Client: My target is a Brix domain-containing protein: MNVKHLSISNYQDIQKISSSVKIIHLRKFASIKLIKKILKKNSGIEKISLSKYVYTRSNSHVFDFIEDNDIEVSIRNKGPGRPNLLETIRI

The starting nanobody is: EVQLLESGGGLVQPGGSLRLSCAASGFSIKHNPMSWVRQAPGKGPEWVSGINFFDGRTYYADSVQGRFTISRDNSKNTLYLQMNSLRAEDTAVYYCARGSRSPDDRPPEYKGIESRGQGTLVTVSS

In silico complex, binder last:
């Protein structure tokens, strides 16, 4: 069986990253520290995917960092997207 | 360094059209809630339109619904506002704004403003 993707829930799962892995799915969190450790293990990662929940609660600089390394960010879940008019934008 | 550079403003007759651009650098517009906000002379800021970062859905203030279209080109890191059927009351300085990320699904209007550009002036006059 030829596996091109791997899901990661914690730092210990980084040990499972082989040279054939191209796609990493982050199940629990995304951080610059985690991405650096992933890339140390395999600099050939092409895509990082994650749920909408993990994506929205993570600092956006993480995804800037991922994309600066020429890695695609993919979000797997659809959000409901309902308007809420209780707050106003300030400048 | 985060920068937002608005352009495309100018003088236009009522009923005319303009397309505003906002070139972003130092962050990806793809990953942040983005809005257009305007400020007419002597008035407070008014949110005009926004686009959500996680699904790309677009939202509009009632005053511009059906006349304005927000869009983005993530490969150029650029936000756009197509303004059609312009009216005198659309006269304002238009700002491109980056909002705060949050886990809730609220539209960009509710994400506040972390950064904005210097603005581009749109004047709608005969």
């Amino acid at each position: 069986m030829n596996v091109k993707h791997l899901s990661i829930s914690n730092y210990q799962d980084i040990q499972k990253i082989s040279s054939s892995v191209k796609i990493i799915h982050l199940r629990k969190f995304a951080s610059i520290k985690l991405i650096k450790k992933i890339l140390k293990k395999n600099s050939g990662i092409e895509k990082i995917s994650l749920s909408k929940y993990v994506y929205t609660r993570s600092n956006s600089h993480v995804f800037d960092f991922i994309e600066d390394n020429d890695i695609e960010v993919s979000i797997r879940n659809k959000g409901p997207g309902r308007p809420n008019l209780l707050e106003t934008i300030r400048i | 360094e985060v920068q937002l550079l608005e352009s495309g403003g100018g003088l236009v007759q009522p009923g005319g059209s303009l397309r505003l651009s906002c070139a972003a650098s130092g962050f990806s517009i793809k990953h942040n809630p983005m809005s257009w906000v305007r400020q007419a002379p002597g008035k407070g800021p008014e949110w005009v339109s926004g686009i959500n970062f996680f699904d790309g859905r677009t939202y509009y203030a009632d005053s511009v619904q059906g006349r304005f279209t927000i869009s983005r080109d993530n490969s150029k890191n650029t936000l756009y506002l197509q303004m059609n059927s312009l009216r005198a009351e659309d006269t304002a300085v238009y700002y491109c704004a980056r909002g705060s990320r949050s886990p809730d699904d609220r539209p960009p209007e509710y994400k506040g403003i972390e950064s904005r550009g210097q603005g581009t002036l749109v004047t709608v006059s005969s």

Where do they meet?

Consultant: At a largely helical patch spanning target Lys52 to Glu67, where all three binder CDRs converge on target Tyr55. Numbering is sequential along each chain, with no antibody scheme. All structures and outcomes here are computed, not measured.

Client: Binder His31 in CDR1 hydrogen-bonds to target Tyr55 and Glu67 and rests against Tyr55 and Phe63. CDR3's Pro107 has no stable contact. True or false: His31Lys with Pro107Tyr weakens binding.

Consultant: True, predicted binding is weaker, and the mutant has no reliable placement. Lysine may be unable to mimic a ring that both packs and hydrogen-bonds, though either edit could be responsible.

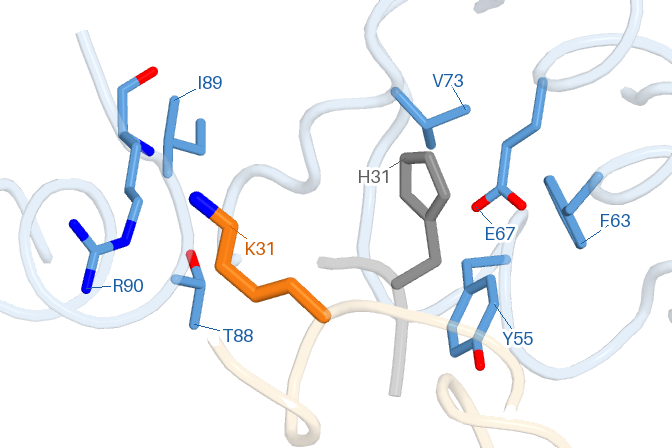
His31Lys near target Tyr55, Phe63 and Glu67, with the old side chain gray, the new one orange and target residues blue. In every panel, a dashed line is a polar contact in that particular model; a bond that most other predictions lack is treated as absent in the text.

Client: Give me a call on His31Val alone, replacing that same ring: keep, cut, or indifferent?

Consultant: Cut; modelled binding worsens, with no convincing pose. Valine is hydrophobic but has no side-chain hydrogen bonds to offer, which suggests that bulk alone is insufficient here.

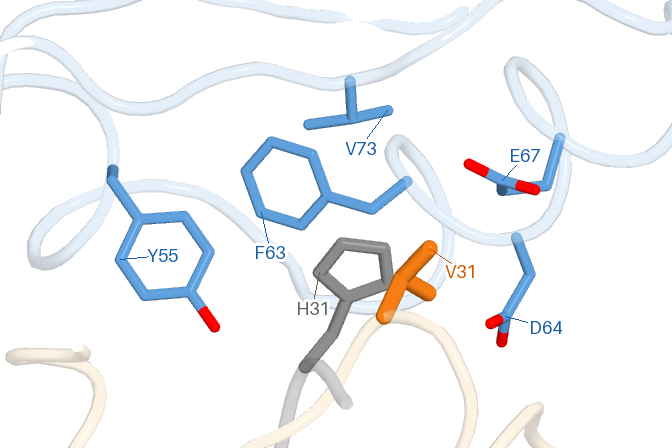
His31Val beside target Tyr55, Phe63 and Glu67.

Client: CDR3's Arg101 hydrogen-bonds to the backbone of target Tyr55 and Ser58 and lies against Thr56 and Ser60. CDR2's Asp55 has no steady partner. Would Asp55Glu with Arg101Ile be a gain or a loss?

Consultant: A predicted loss, leaving the docking uncertain. Isoleucine cannot supply arginine's bonds to the target backbone, a plausible cause, although the edits aren't separated.

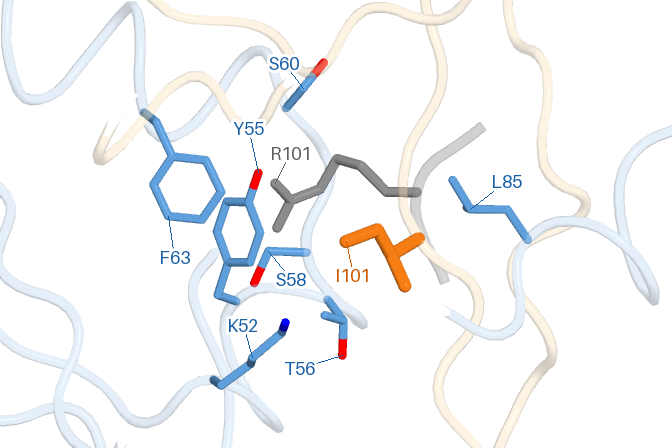
Arg101Ile near target Tyr55, Thr56, Ser58 and Ser60.

Client: Lys30 in CDR1 forms a salt bridge with target Glu67, and Asp105 in CDR3 forms one with target Lys52. Would you expect Lys30Met with Asp105His to help engagement?

Consultant: No, it should hinder engagement, and no dependable pose emerges. Both edits remove a charge complementary to the target, which probably matters, but their shares are unknown.

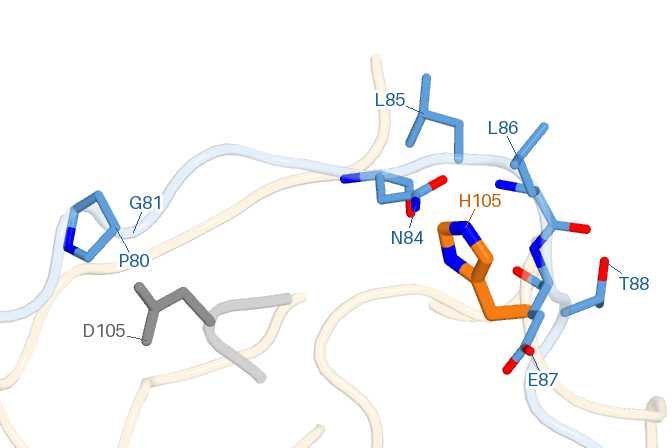
Asp105His laid onto the earlier design's pose, near target Asn84, Leu85 and Glu87.

Client: CDR1's Asn32 only grazes target Ser60, while binder Arg101 holds the target backbone. So if I introduce Asn32Ser and Arg101Gln, does binding go down?

Consultant: Yes, it is predicted to drop, and the new contacts are unresolved. Glutamine can donate hydrogen bonds but may lack the necessary reach or charge. The serine could also contribute.

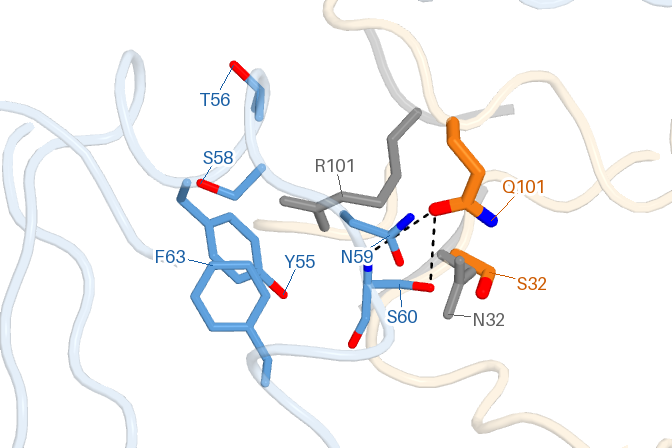
Arg101Gln and Asn32Ser near target Tyr55, Ser58 and Ser60.

Client: In CDR1, Ser28 hydrogen-bonds to target Asp64, and binder Lys30 pairs with target Glu67. How's binding affected by Ser28Ile with Lys30Val?

Consultant: Negatively, in the prediction, with no settled pose. Together these edits would face two acidic residues with hydrocarbon, likely a poor exchange for polar partners.

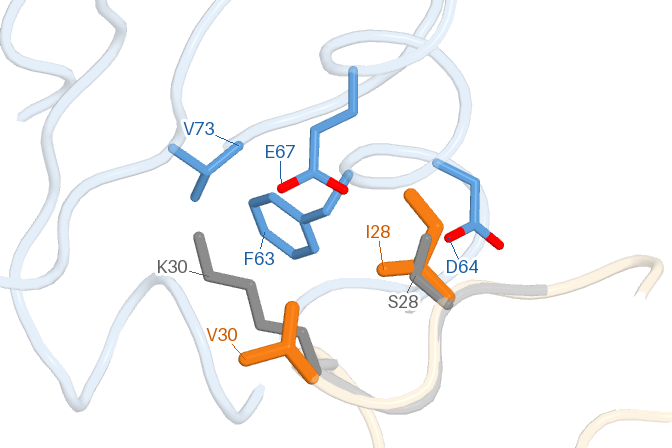
Ser28Ile and Lys30Val laid onto the earlier design's pose, beside target Asp64 and Glu67.

Client: Arg57 in CDR2 makes no lasting target contact. True or false: Arg57Lys makes this a weaker binder.

Consultant: False, it is predicted to bind more strongly and becomes the working design. Lys57 has no steady contact either, but the pose shifts. Binder Pro103 now meets target Thr56, and its backbone hydrogen-bonds to target Lys52, so the benefit seems indirect.

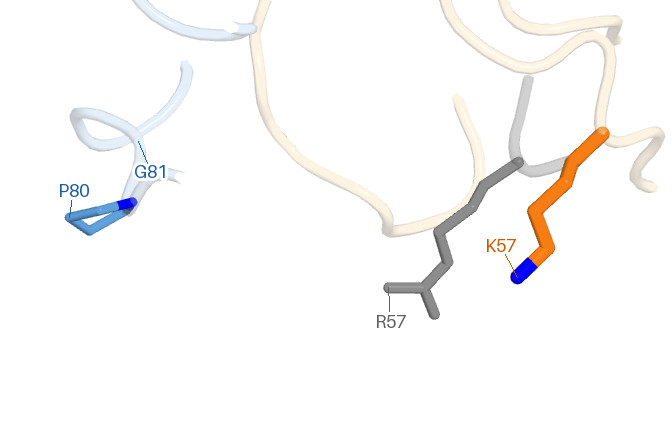
Arg57Lys with target Pro80 and Gly81.

Client: Binder Ser28 bonds to target Asp64, and CDR3's Ser102 just brushes target Thr56. Your call on Ser28Thr with Ser102Asn: keep, cut, or indifferent?

Consultant: Cut; computed binding worsens. Thr28 retains the hydrogen bond, while Asn102 has no stable partner. The pose moves and binder Pro103 loses its new contacts, which may explain the decline.

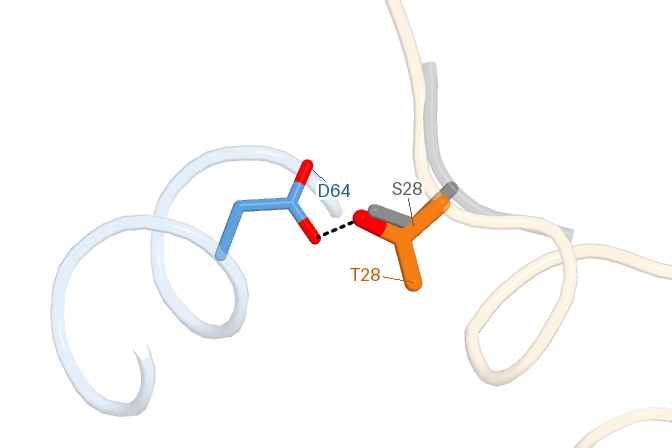
Ser28Thr beside target Asp64.

Client: Would Arg101Met alone, replacing the side chain that bonds to the backbone of target Tyr55 and Ser58, be a gain or a loss?

Consultant: A large predicted loss, without a trustworthy pose. Methionine is long and flexible, so the missing feature is probably arginine's charged, hydrogen-donating tip.

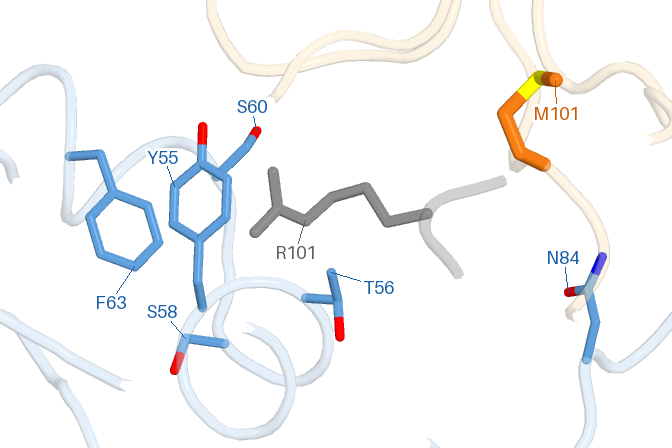
Arg101Met laid onto the earlier design's pose, near target Tyr55, Ser58 and Ser60.

Client: Take that same arginine, plus CDR3's Lys111, which has no regular target contact. Would you expect Arg101Tyr with Lys111Asn to help?

Consultant: No, it should hinder engagement severely, and the placement is unclear. A rigid phenol seems a poor substitute for a guanidinium group, consistent with the other Arg101 mutants, though Lys111Asn isn't tested alone.

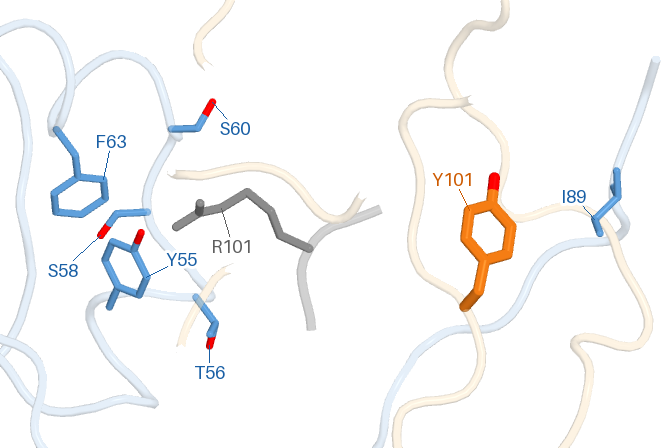
Arg101Tyr laid onto the earlier design's pose, near target Tyr55, Thr56 and Ser58.

Client: Binder His31 now nestles against target Tyr55, Phe63 and Glu67, keeping its hydrogen bonds. If I introduce His31Arg, does binding go down?

Consultant: Yes, predicted binding drops sharply, and no clear pose remains. A positive charge near target Glu67 sounds attractive, but the site appears to prefer histidine's compact polar ring.

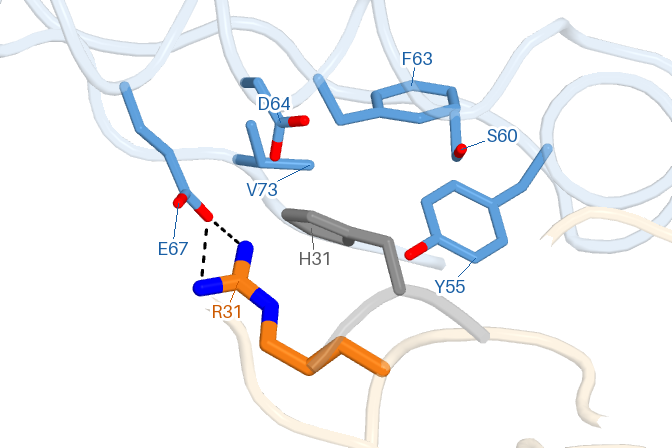
His31Arg among target Tyr55, Phe63 and Glu67.

Client: Asn52 in CDR2 has no consistent target contact. How's binding affected by Asn52Asp?

Consultant: Negatively, as modelled, and the mutant can't be placed with confidence. The contacts don't explain this result.

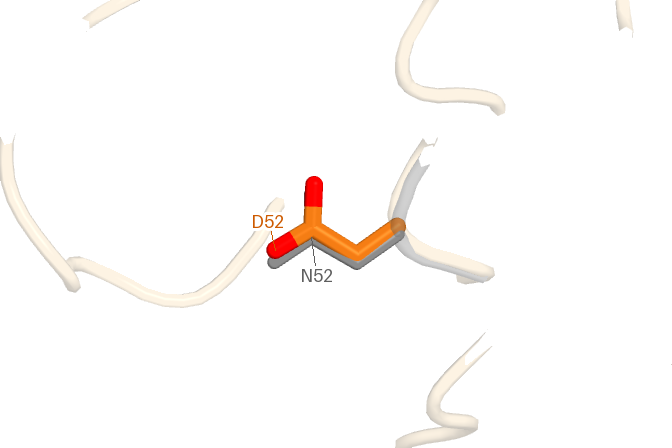
Asn52Asp laid onto the earlier design's pose, with no target residue close enough to draw.

Client: Binder Asp55, in the same loop, also lacks a steady partner. True or false: Asp55Asn weakens binding.

Consultant: False, computed binding strengthens, so it joins Arg57Lys in the working design. Asn55 finds no stable contact, and the salt bridge from binder Asp105 to target Lys52 disappears, so the contacts leave this gain unexplained.

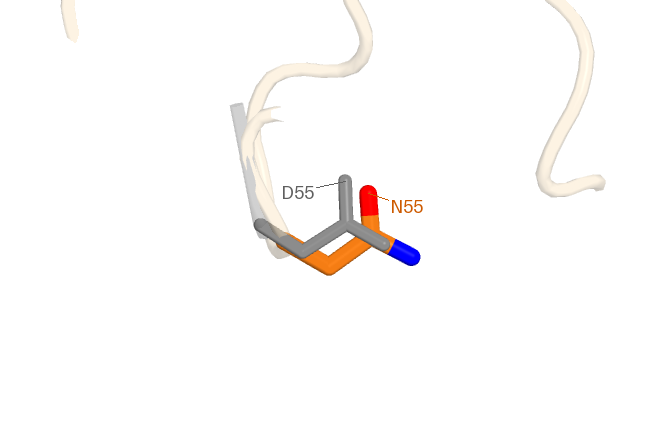
Asp55Asn, with no target residue near enough to show.

Client: CDR2's Phe53 leans on target Tyr55 and Thr56, while binder Asn55 remains unengaged. Keep, cut, or indifferent on Phe53Ile with Asn55Trp?

Consultant: Keep; predicted binding improves greatly, and both enter the working design. Ile53 touches target Tyr55 and Ile91. Trp55 lies along target Thr88, Ile89 and Arg90, with a backbone-to-backbone hydrogen bond to Arg90. Binder Lys30 also reaches target Ile91, and binder Phe54 meets target Ile89 and Ile91.

The gain likely comes from adding this target loop to the interface. The indole offers a broad packing surface, and the smaller isoleucine may make room, but neither edit can take sole credit.

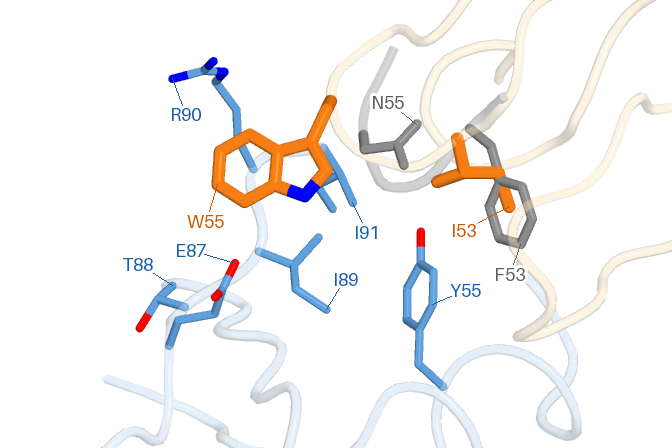
Phe53Ile and Asn55Trp, with the old binder laid onto the new pose, near target Tyr55 and Thr88 through Ile91.

Client: Binder Asn32 now hydrogen-bonds to target Ser60. Would Asn32Glu be a gain or a loss?

Consultant: A large loss in modelled binding, with no credible pose. Glutamate is longer, negatively charged and lacks the amide's hydrogen donor, and any of these differences could spoil the fit.

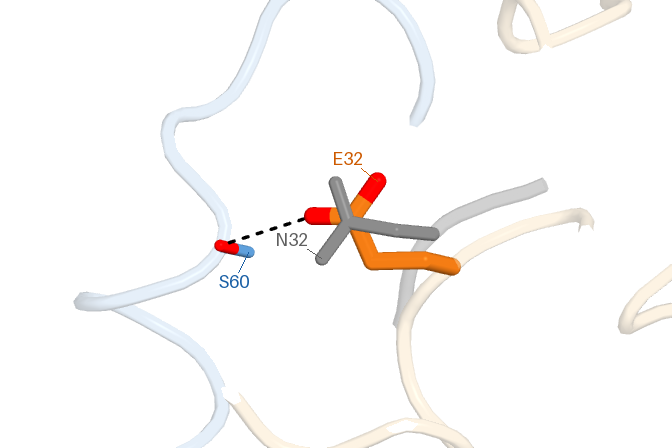
Asn32Glu beside target Ser60.

Client: Binder Trp55 covers target Thr88 through Arg90, and binder Ser102 skims target Thr56. Would you expect Trp55Glu with Ser102Tyr to help engagement?

Consultant: No, it should hinder it. Glu55 has no steady contact, and Tyr102 still only skims Thr56. Binder Lys30 and Ile53 lose target Ile91, and binder Phe54 loses target Ile89. Binder Arg101 gains a hydrogen bond to the backbone of target Thr56, apparently too little to offset the lost loop packing.

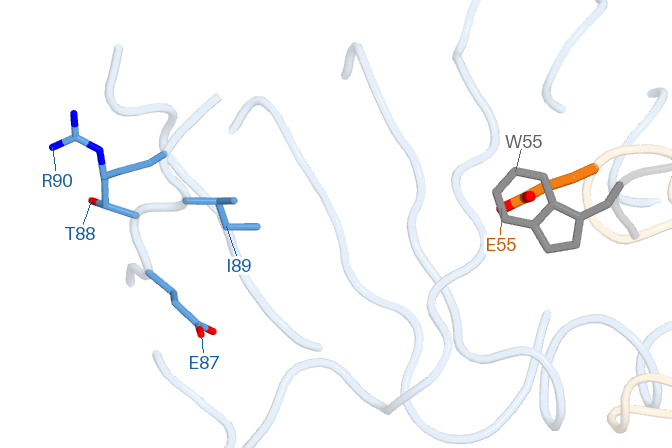
Trp55Glu near target Thr88, Ile89 and Arg90.

Client: Which design comes out best overall?

Consultant: The one carrying Phe53Ile, Asp55Trp and Arg57Lys relative to the start: EVQLLESGGGLVQPGGSLRLSCAASGFSIKHNPMSWVRQAPGKGPEWVSGINIFWGKTYYADSVQGRFTISRDNSKNTLYLQMNSLRAEDTAVYYCARGSRSPDDRPPEYKGIESRGQGTLVTVSS

It is predicted to bind far better than the starting nanobody. Its interface is confidently modelled and includes the salt bridge from binder Asp105 to target Lys52 again.

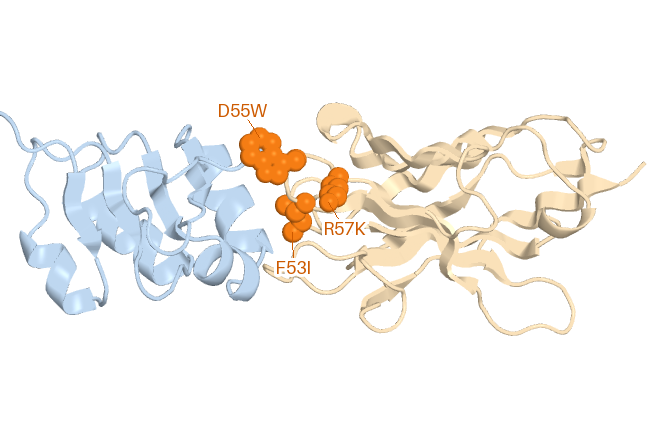
The whole final complex, with the target pale blue, the binder pale orange and side chains that differ from the start as orange spheres.

Client: So what does this target want from a binder?

Consultant: The predictions favor a compact polar ring at binder His31, against target Tyr55, Phe63 and Glu67. They also favor a long, charged hydrogen donor at binder Arg101 for the target backbone, and a small neutral amide at binder Asn32 for target Ser60. Single edits support all three.

Paired edits suggest keeping binder Ser28, Lys30 and Asp105 as polar or charged partners for target Asp64, Glu67 and Lys52, respectively. In CDR2, the predictions favor hydrophobic Ile53, Phe54 and Trp55, which together span target Tyr55 and the loop from Thr88 to Ile91. Lysine at binder position 57 seems to help indirectly.

They argue against trading those polar partners for hydrocarbon, replacing His31 or Arg101, and placing acidic side chains at binder positions 32, 52 or 55.